Swapping side chains on a minibinder against a Streptomyces HNH endonuclease

The target is an HNH endonuclease family protein from Streptomyces.

Target sequence: MTQDGQCRATVGSWRSAYDGAVLDAASKVDIDHVVPLKEAWRSGASQWTTADRRAFANDLAHSQLIAVSAHSNRAKSDRDPSDWQPDLASYRCTYARAWISVKHAYALTTDEEERAALTGMLATCA

Starting minibinder: MHELVTDLDSMLKFLSQFMGVPVKDYEEYDDRVLVRFEDGDAFIARKDGGRIINVSKAPVYIQ

Predicted starting complex, target first:
């Protein structure tokens, strides 16, 4: 985290959390929703107020928005952990925690396969 | 099983429904669609083979 607020706008390197790729152009970076909007809709967001849905879509406080490679974001699409996990194994603990934190914060539901996958990823946490 | 891929019209309707306001406008490119809302929110919808495959938050510098 940069204390002086100086973030390089056109960096020669930007490290993608999902696959570890080093990116050399901002156009290769996507601002991903860790829990996709469609997943949220299917797990409870359809019953929220508009204000809550807008807060979810823009939430910087729960690691919901993360800069990742467009390549890995394309592979992730709107899948949950039972269908897709980050290629970078060392990030899987953090990804699972972020997914759980977001769904907990917004009272979204999980299914059995999703919970099993999350449990497996959490086992990689120390 | 839900659909992982959707067309442009379906994507715009979903985003409008999720955000609770109409889409202001959109710009379609070969590999993406930039979608803007009246309140200043914006999203990038990635295209693959003419289909919408995901939706991301639009960075400020890609307006």
């Amino acid at each position: 985290m940069t204390q002086d607020g100086q973030c390089r706008a056109t960096v020669g390197s930007w490290r993608s959390a999902y696959d570890g790729a080093v990116l050399d152009a901002a156009s290769k970076v996507d601002i991903d929703h860790v829990v996709p909007l469609k997943e949220a809709w299917r797990s409870g967001a359809s019953q929220w107020t508009t204000a809550d849905r807008r807060a979810f879509a823009n939430d910087l406080a729960h690691s919901q928005l993360i800069a990742v490679s467009a390549h890995s974001n394309r592979a992730k699409s709107d899948r949950d952990p039972s269908d897709w996990q980050p290629d970078l194994a060392s990030y899987r603990c953090t990804y699972a925690r972020a997914w759980i934190s977001v769904k907990h914060a917004y009272a979204l539901t999980t299914d059995e396969e999703e919970r099993a996958a999350l449990t497996g990823m959490l086992a990689t946490c120390a | 099983m839900h659909e992982l891929v959707t067309d442009l019209d379906s994507m715009l309707k979903f985003l409008s429904q999720f955000m609770g306001v109409p889409v202001k406008d959109y710009e379609e490119y070969d590999d993406r669609v930039l979608v803007r809302f009246e309140d200043g929110d914006a999203f990038i919808a990635r295209k693959d083979g003419g289909r919408i495959i995901n939706v991301s938050k639009a960075p400020v510098y890609i307006q």

All structures and binding outcomes here come from computer predictions of the complex, not from measurement.

Following V5T, Q17E and V55I, the binder is predicted to bind more strongly. Thr5 settles against the target's Lys38, where valine made no lasting contact. Glu17 rests on target Trp41 as glutamine did, and Ile55 grazes target Leu37 as well as His33. The added contacts may explain the gain, though no swap is tested alone. This mutant becomes the working design.

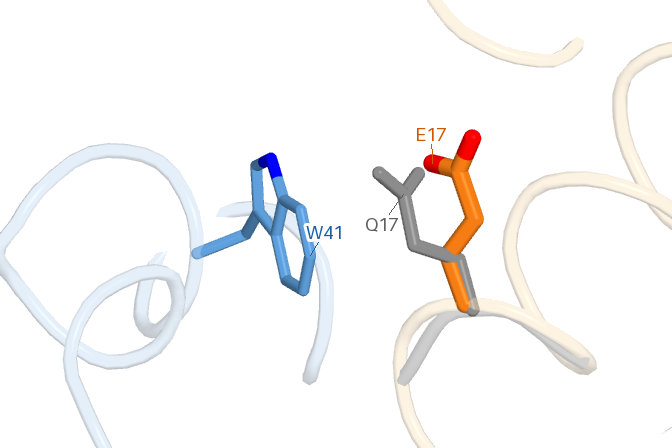
Q17E beside target Trp41, with the old side chain gray, the new one orange and target residues blue. The close-ups each come from a single predicted structure, whose polar contacts are dashed; the text goes by what most predictions agree on, which may be fewer bonds.

The next mutant carries T5V, F18L, D39N and K57E, and its predicted binding falls steeply, with no reliable placement on the target. In the working design, helical Phe18 nestles among the target's Leu37, Trp41, Ala45, Arg53 and Phe56, while strand residue Lys57 lies against target Ile31 and Leu65 and hydrogen-bonds to Asn58. Disturbing either site could be costly. The swaps are dropped.

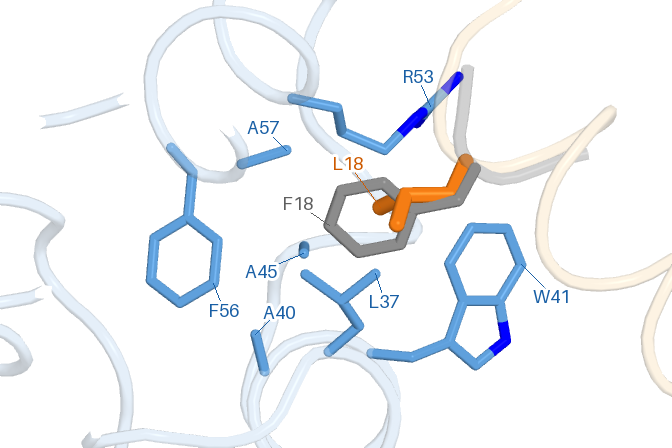
F18L overlaid on the earlier pose, among target Leu37, Trp41, Ala45, Arg53 and Phe56.

With T5V, E17Q, D39N and I55V installed, the binder is expected to be inferior. This restores the starting sequence apart from Asn39, which only brushes target Arg54, as aspartate did. The contacts with target Lys38 from position 5 and Leu37 from position 55 disappear, and a new backbone hydrogen bond from Gln17 to target Arg53 apparently fails to compensate. The working design stays.

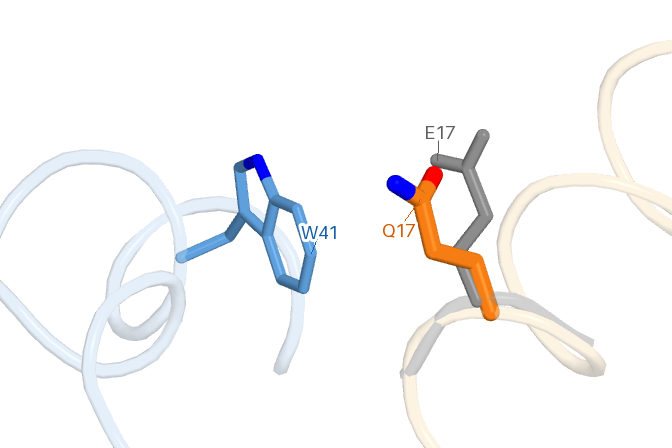
E17Q next to target Trp41.

For F18S, M19Q and K57L, the computed affinity is far lower, and the complex cannot be modelled with confidence. Serine is too small and polar to replace the Phe18 ring. Leu57 cannot make a side-chain hydrogen bond to target Asn58, and Gln19 alters a helix residue that leans on target Arg54. Any of these may contribute, and none is kept.

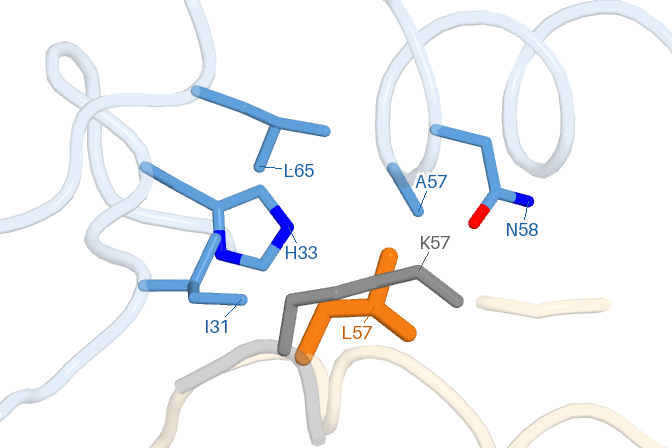
K57L overlaid on the earlier pose, near target Ile31, Asn58 and Leu65.

Against the target, R46K and D48H make for an essentially unchanged binder in the prediction. On the binder's third strand, Lys46 preserves the salt bridge to target Asp30 but brings its positive charge close to target Arg74. His48 skims that arginine as aspartate did. Binder Lys47 gains a backbone hydrogen bond to it, while Thr5 leaves target Lys38. These shifts may cancel, and the working design stands.

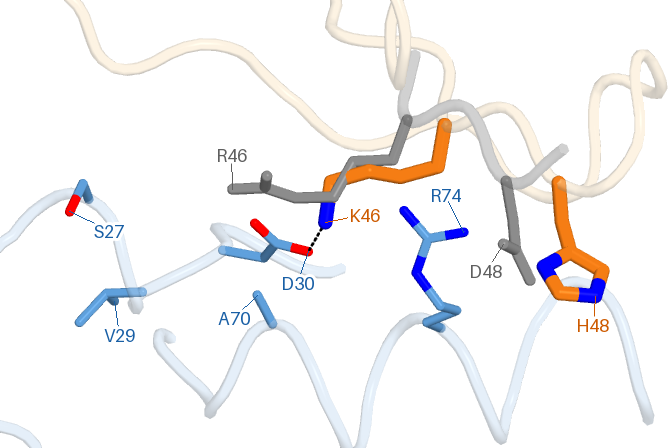
R46K and D48H near target Asp30 and Arg74.

After E17N, F18N and V21A, modelled binding is much weaker and the binder's position is uncertain. Asn18 offers a small polar amide to a largely hydrophobic pocket, and Asn17 shortens a side chain that rested on target Trp41. Val21 hardly reached target Arg54, so the helix swaps are the likelier cause. All are set aside.

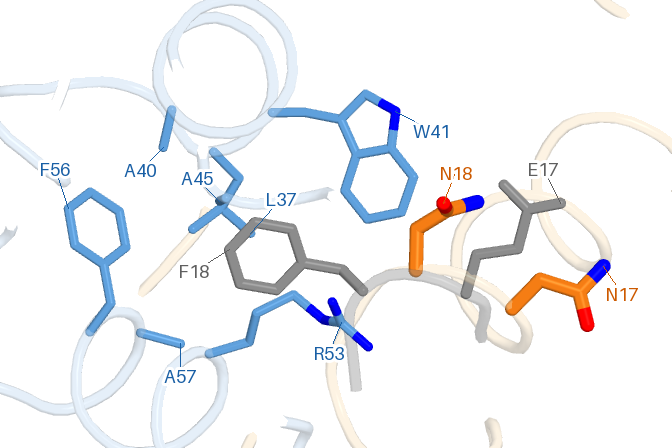
F18N and E17N overlaid on the earlier pose, by target Leu37, Trp41, Arg53 and Phe56.

The loop swaps G20N and V21T leave predicted binding about level. Asn20 touches and hydrogen-bonds to target Thr50, which glycine only grazed, while Thr21 makes no lasting contact. However, the backbone hydrogen bonds from binder Phe18 and Met19 to target Arg53 and Arg54 vanish. A new bond seems to buy little when its neighbours give way, and the mutant is not adopted.

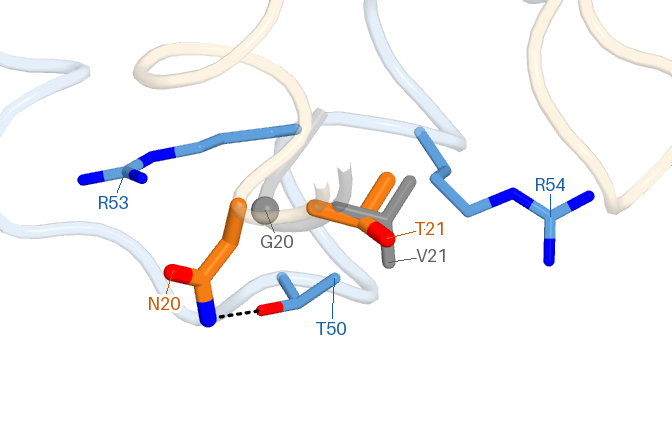
G20N and V21T near target Thr50, Arg53 and Arg54.

With F14Y and I55A in place, the prediction is a far poorer binder with no trustworthy binding arrangement. Binder Phe14 fits against target Leu37, Lys38 and Trp41, where tyrosine's hydroxyl may lack room or a partner. Ile55 touches the target only lightly, but trimming it to alanine could loosen the binder's own core. Neither swap is retained.

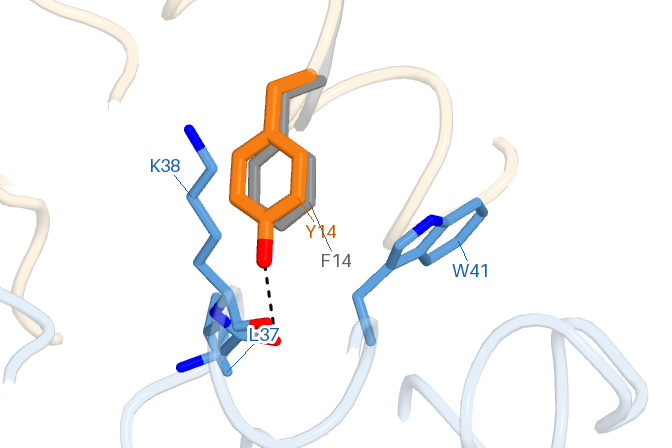
F14Y beside target Leu37, Lys38 and Trp41.

Combining L4M, F18L, M19R and Y61K sends the computed affinity sharply down, leaving the docking unresolved. Binder Leu4 and Tyr61 contribute little contact in the working design, which points toward the helix. There, Leu18 removes the aromatic ring and Arg19 places a positive charge where methionine lay against target Arg54, inviting repulsion. The working design is unchanged.

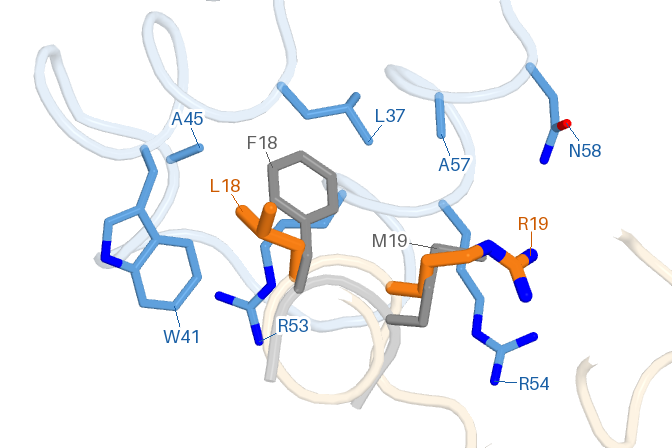
F18L and M19R overlaid on the earlier pose, near target Trp41, Arg53 and Arg54.

The pair E3D and T6K makes for a better predicted binder. In the N-terminal loop, Asp3 forms a salt bridge with target Lys38, whereas the longer glutamate had no steady partner. Lys6, like threonine, makes no lasting target contact, and binder Ser56 loses its hydrogen bond to target Asn73. The salt bridge is the most plausible benefit, and both swaps join the working design.

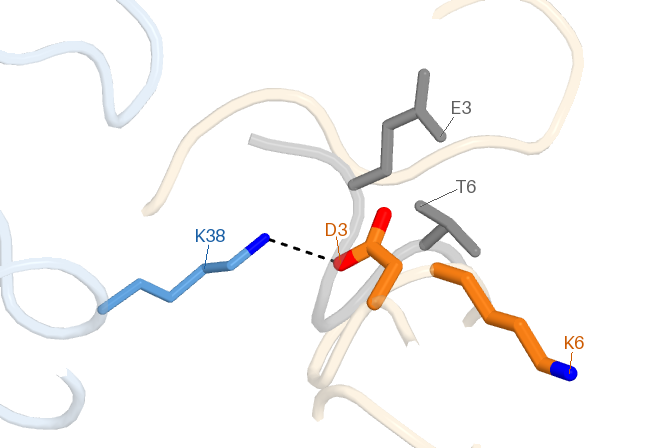
E3D and T6K with target Lys38, the old binder overlaid on the new pose.

Following F37L, D39F and D48E, the binder is expected to bind about as strongly as before. Phe39 gives up the salt bridge that Asp39 now makes with target Arg54, Glu48 maintains one with target Arg74, and position 37 stays out of contact. Binder Met19 takes over from Phe43 in touching target Ala57. The bridge at position 39 thus appears dispensable here. These swaps are not carried forward.

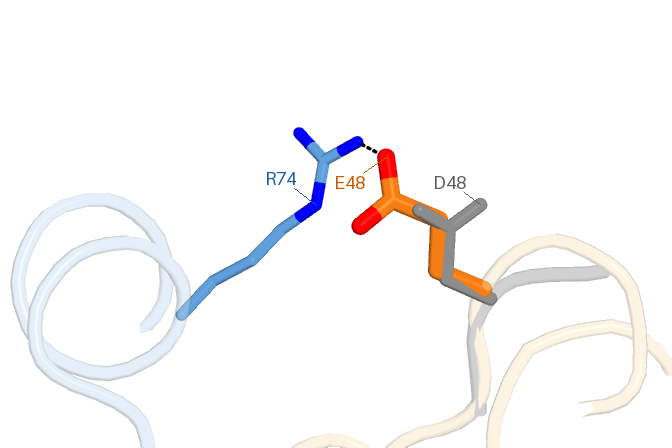
D48E beside target Arg74.

With V21S, F37L, D39E and N54S, predicted binding moves upward. The longer Glu39 keeps the salt bridge to target Arg54 and also lies against that residue, while binder Gly20 adds a backbone hydrogen bond to it. Ser21 touches it only faintly, and Leu37 remains off the interface. Ser54 gives up asparagine's hydrogen bond to the target's Asn73 backbone. A closer fit around Arg54 may outweigh that loss, and all four swaps enter the working design.

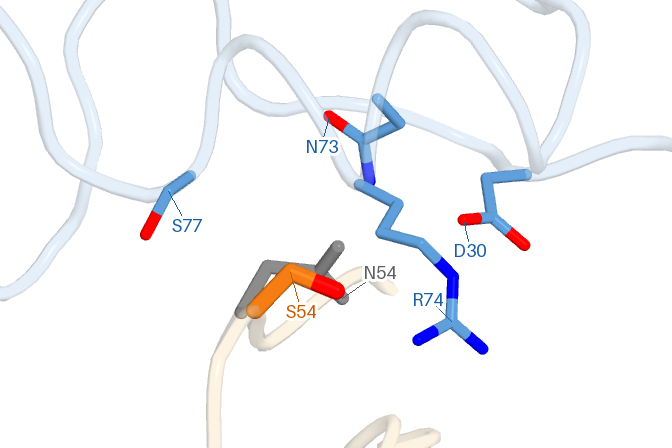
N54S near target Asp30, Asn73, Arg74 and Ser77.

Once F18G and S56N are installed, the model gives a much inferior binder that it cannot place reliably. Glycine removes the whole side chain from the pocket beside target Trp41 and tends to destabilize helices. Asn56 also adds bulk where serine sits against target Asp30. The emptied pocket is the stronger suspect, and both swaps are discarded.

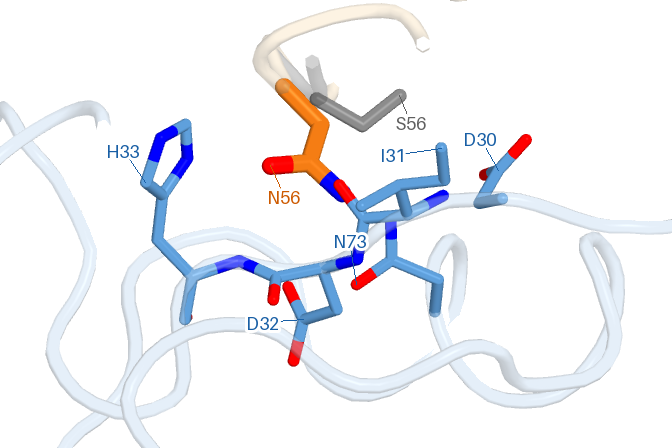
S56N overlaid on the earlier pose, near target Asp30, His33 and Asn73.

A mutant bearing K13L, F18L, M19E and S21I shows a large drop in computed affinity and no dependable complex. Binder Lys13 and Ser21 had little or no target contact. Glu19 might seem a good partner for target Arg54, but it replaces a methionine lying against Arg54 and Ala57, and it arrives with the loss of Phe18. Its own effect is unknown, and the working design holds.

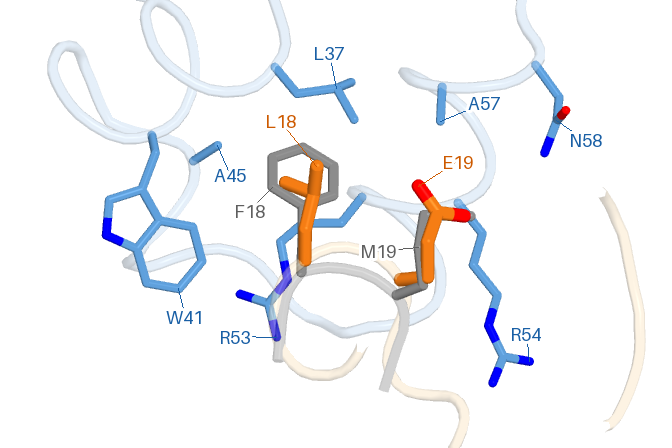
F18L and M19E overlaid on the earlier pose, by target Trp41, Arg54 and Ala57.

Together, L4I, E17S, F18E and M19T make for a far worse predicted binder, whose placement is in doubt. Binder Leu4, Glu17 and Phe18 all touch target Trp41, so much of the surface around that ring changes at once. Glu18 would also push a charge among hydrophobic side chains, and threonine has less reach than Met19. None of these swaps goes forward.

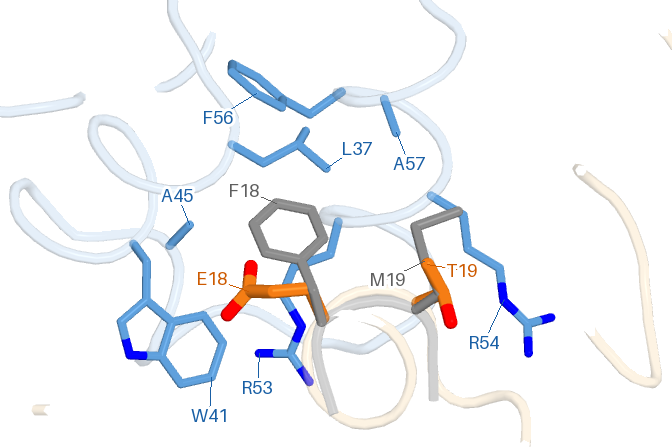
F18E and M19T overlaid on the earlier pose, near target Leu37, Trp41, Arg54 and Phe56.

After E39Q and K57W, predicted binding is weaker. Trp57 retains lysine's contacts, including the backbone pairing with target Ile31, and adds target Leu60. Gln39 still touches target Arg54 but cannot form a salt bridge. Binder Asp41 picks one up, yet Met19 and Gly20 lose their backbone bonds to Arg54, and Tyr61 no longer leans on target Ala26. These losses may outweigh the larger ring's extra contact. The mutant is dropped.

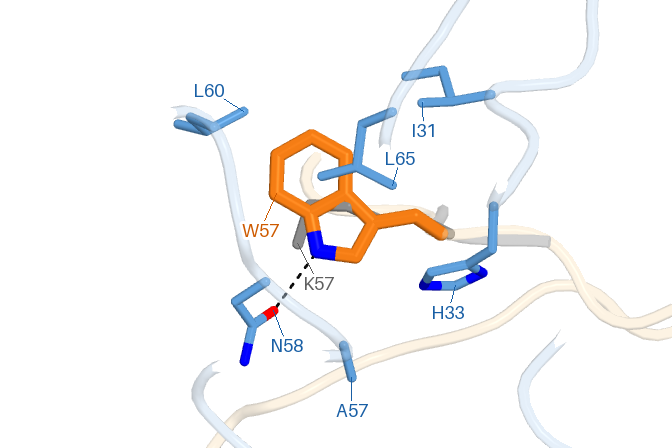
K57W among target Ile31, Asn58, Leu60 and Leu65.

For T5E, E39W and R46Y, the predicted direction is steeply downward. Glu5 forms a salt bridge with target Lys38, but binder Asp3 loses its own and Leu4 leaves target Trp41. Trp39 scarcely reaches target Arg54, and Tyr46 replaces the salt bridge to target Asp30 with a hydrogen bond. Giving up several charge pairs for one probably accounts for the decline. The working design is retained.

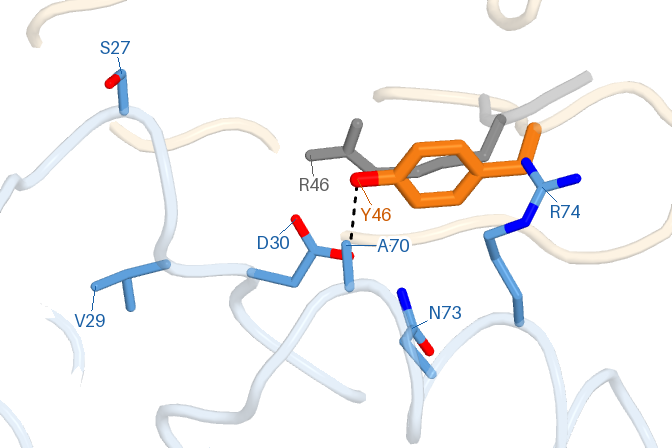
R46Y near target Asp30, Ala70 and Arg74.

With E17L, F18L and S54G installed, the binder is predicted to be far inferior. Leu18 still touches target Leu37, Trp41 and Arg53 but misses Ala45 and Phe56, suggesting that it underfills the pocket. Leu17 stays on Trp41 and takes over the backbone hydrogen bond to Arg53, while Gly54 keeps only a faint touch on target Ser77. These swaps are also left behind.

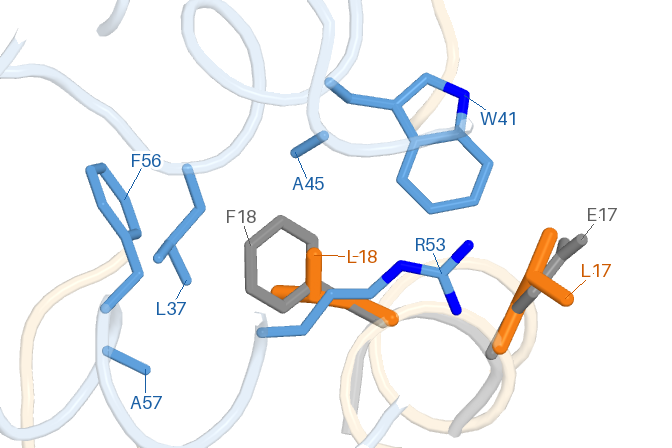
F18L and E17L among target Leu37, Trp41, Ala45, Arg53 and Phe56.

The best design overall carries E3D, V5T, T6K, Q17E, V21S, F37L, D39E, N54S and V55I. Its interface is modelled with confidence, and its predicted binding is far better than the starting design's.

Final sequence: MHDLTKDLDSMLKFLSEFMGSPVKDYEEYDDRVLVRLEEGDAFIARKDGGRIISISKAPVYIQ

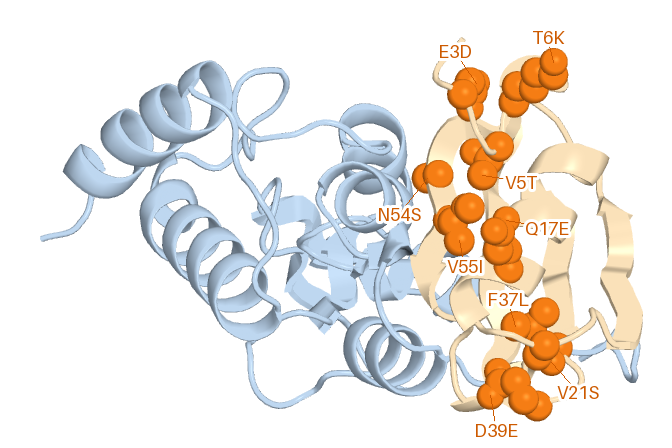
The final complex, with the target pale blue, the binder pale orange and side chains that differ from the start as orange spheres.

The predictions favor phenylalanine at binder positions 14 and 18, covering the target's helical patch around Leu37 and Trp41, with Met19 alongside. Every mutant that replaces either ring fares far worse, although each carries other swaps too. Along the binder's strands, they favor Lys57 pairing its backbone with target Ile31, and a positive side chain, arginine or lysine, at position 46 facing target Asp30.

Around this core, the favored design meets the target's positive charges with Asp3 and Thr5 at Lys38 and Glu39 at Arg54, though one mutant loses the bridge at position 39 without a net cost. The predictions argue against smaller or polar residues at position 18, against giving up several salt bridges together, and against adding a contact at the expense of the backbone hydrogen bonds to target Arg53 and Arg54.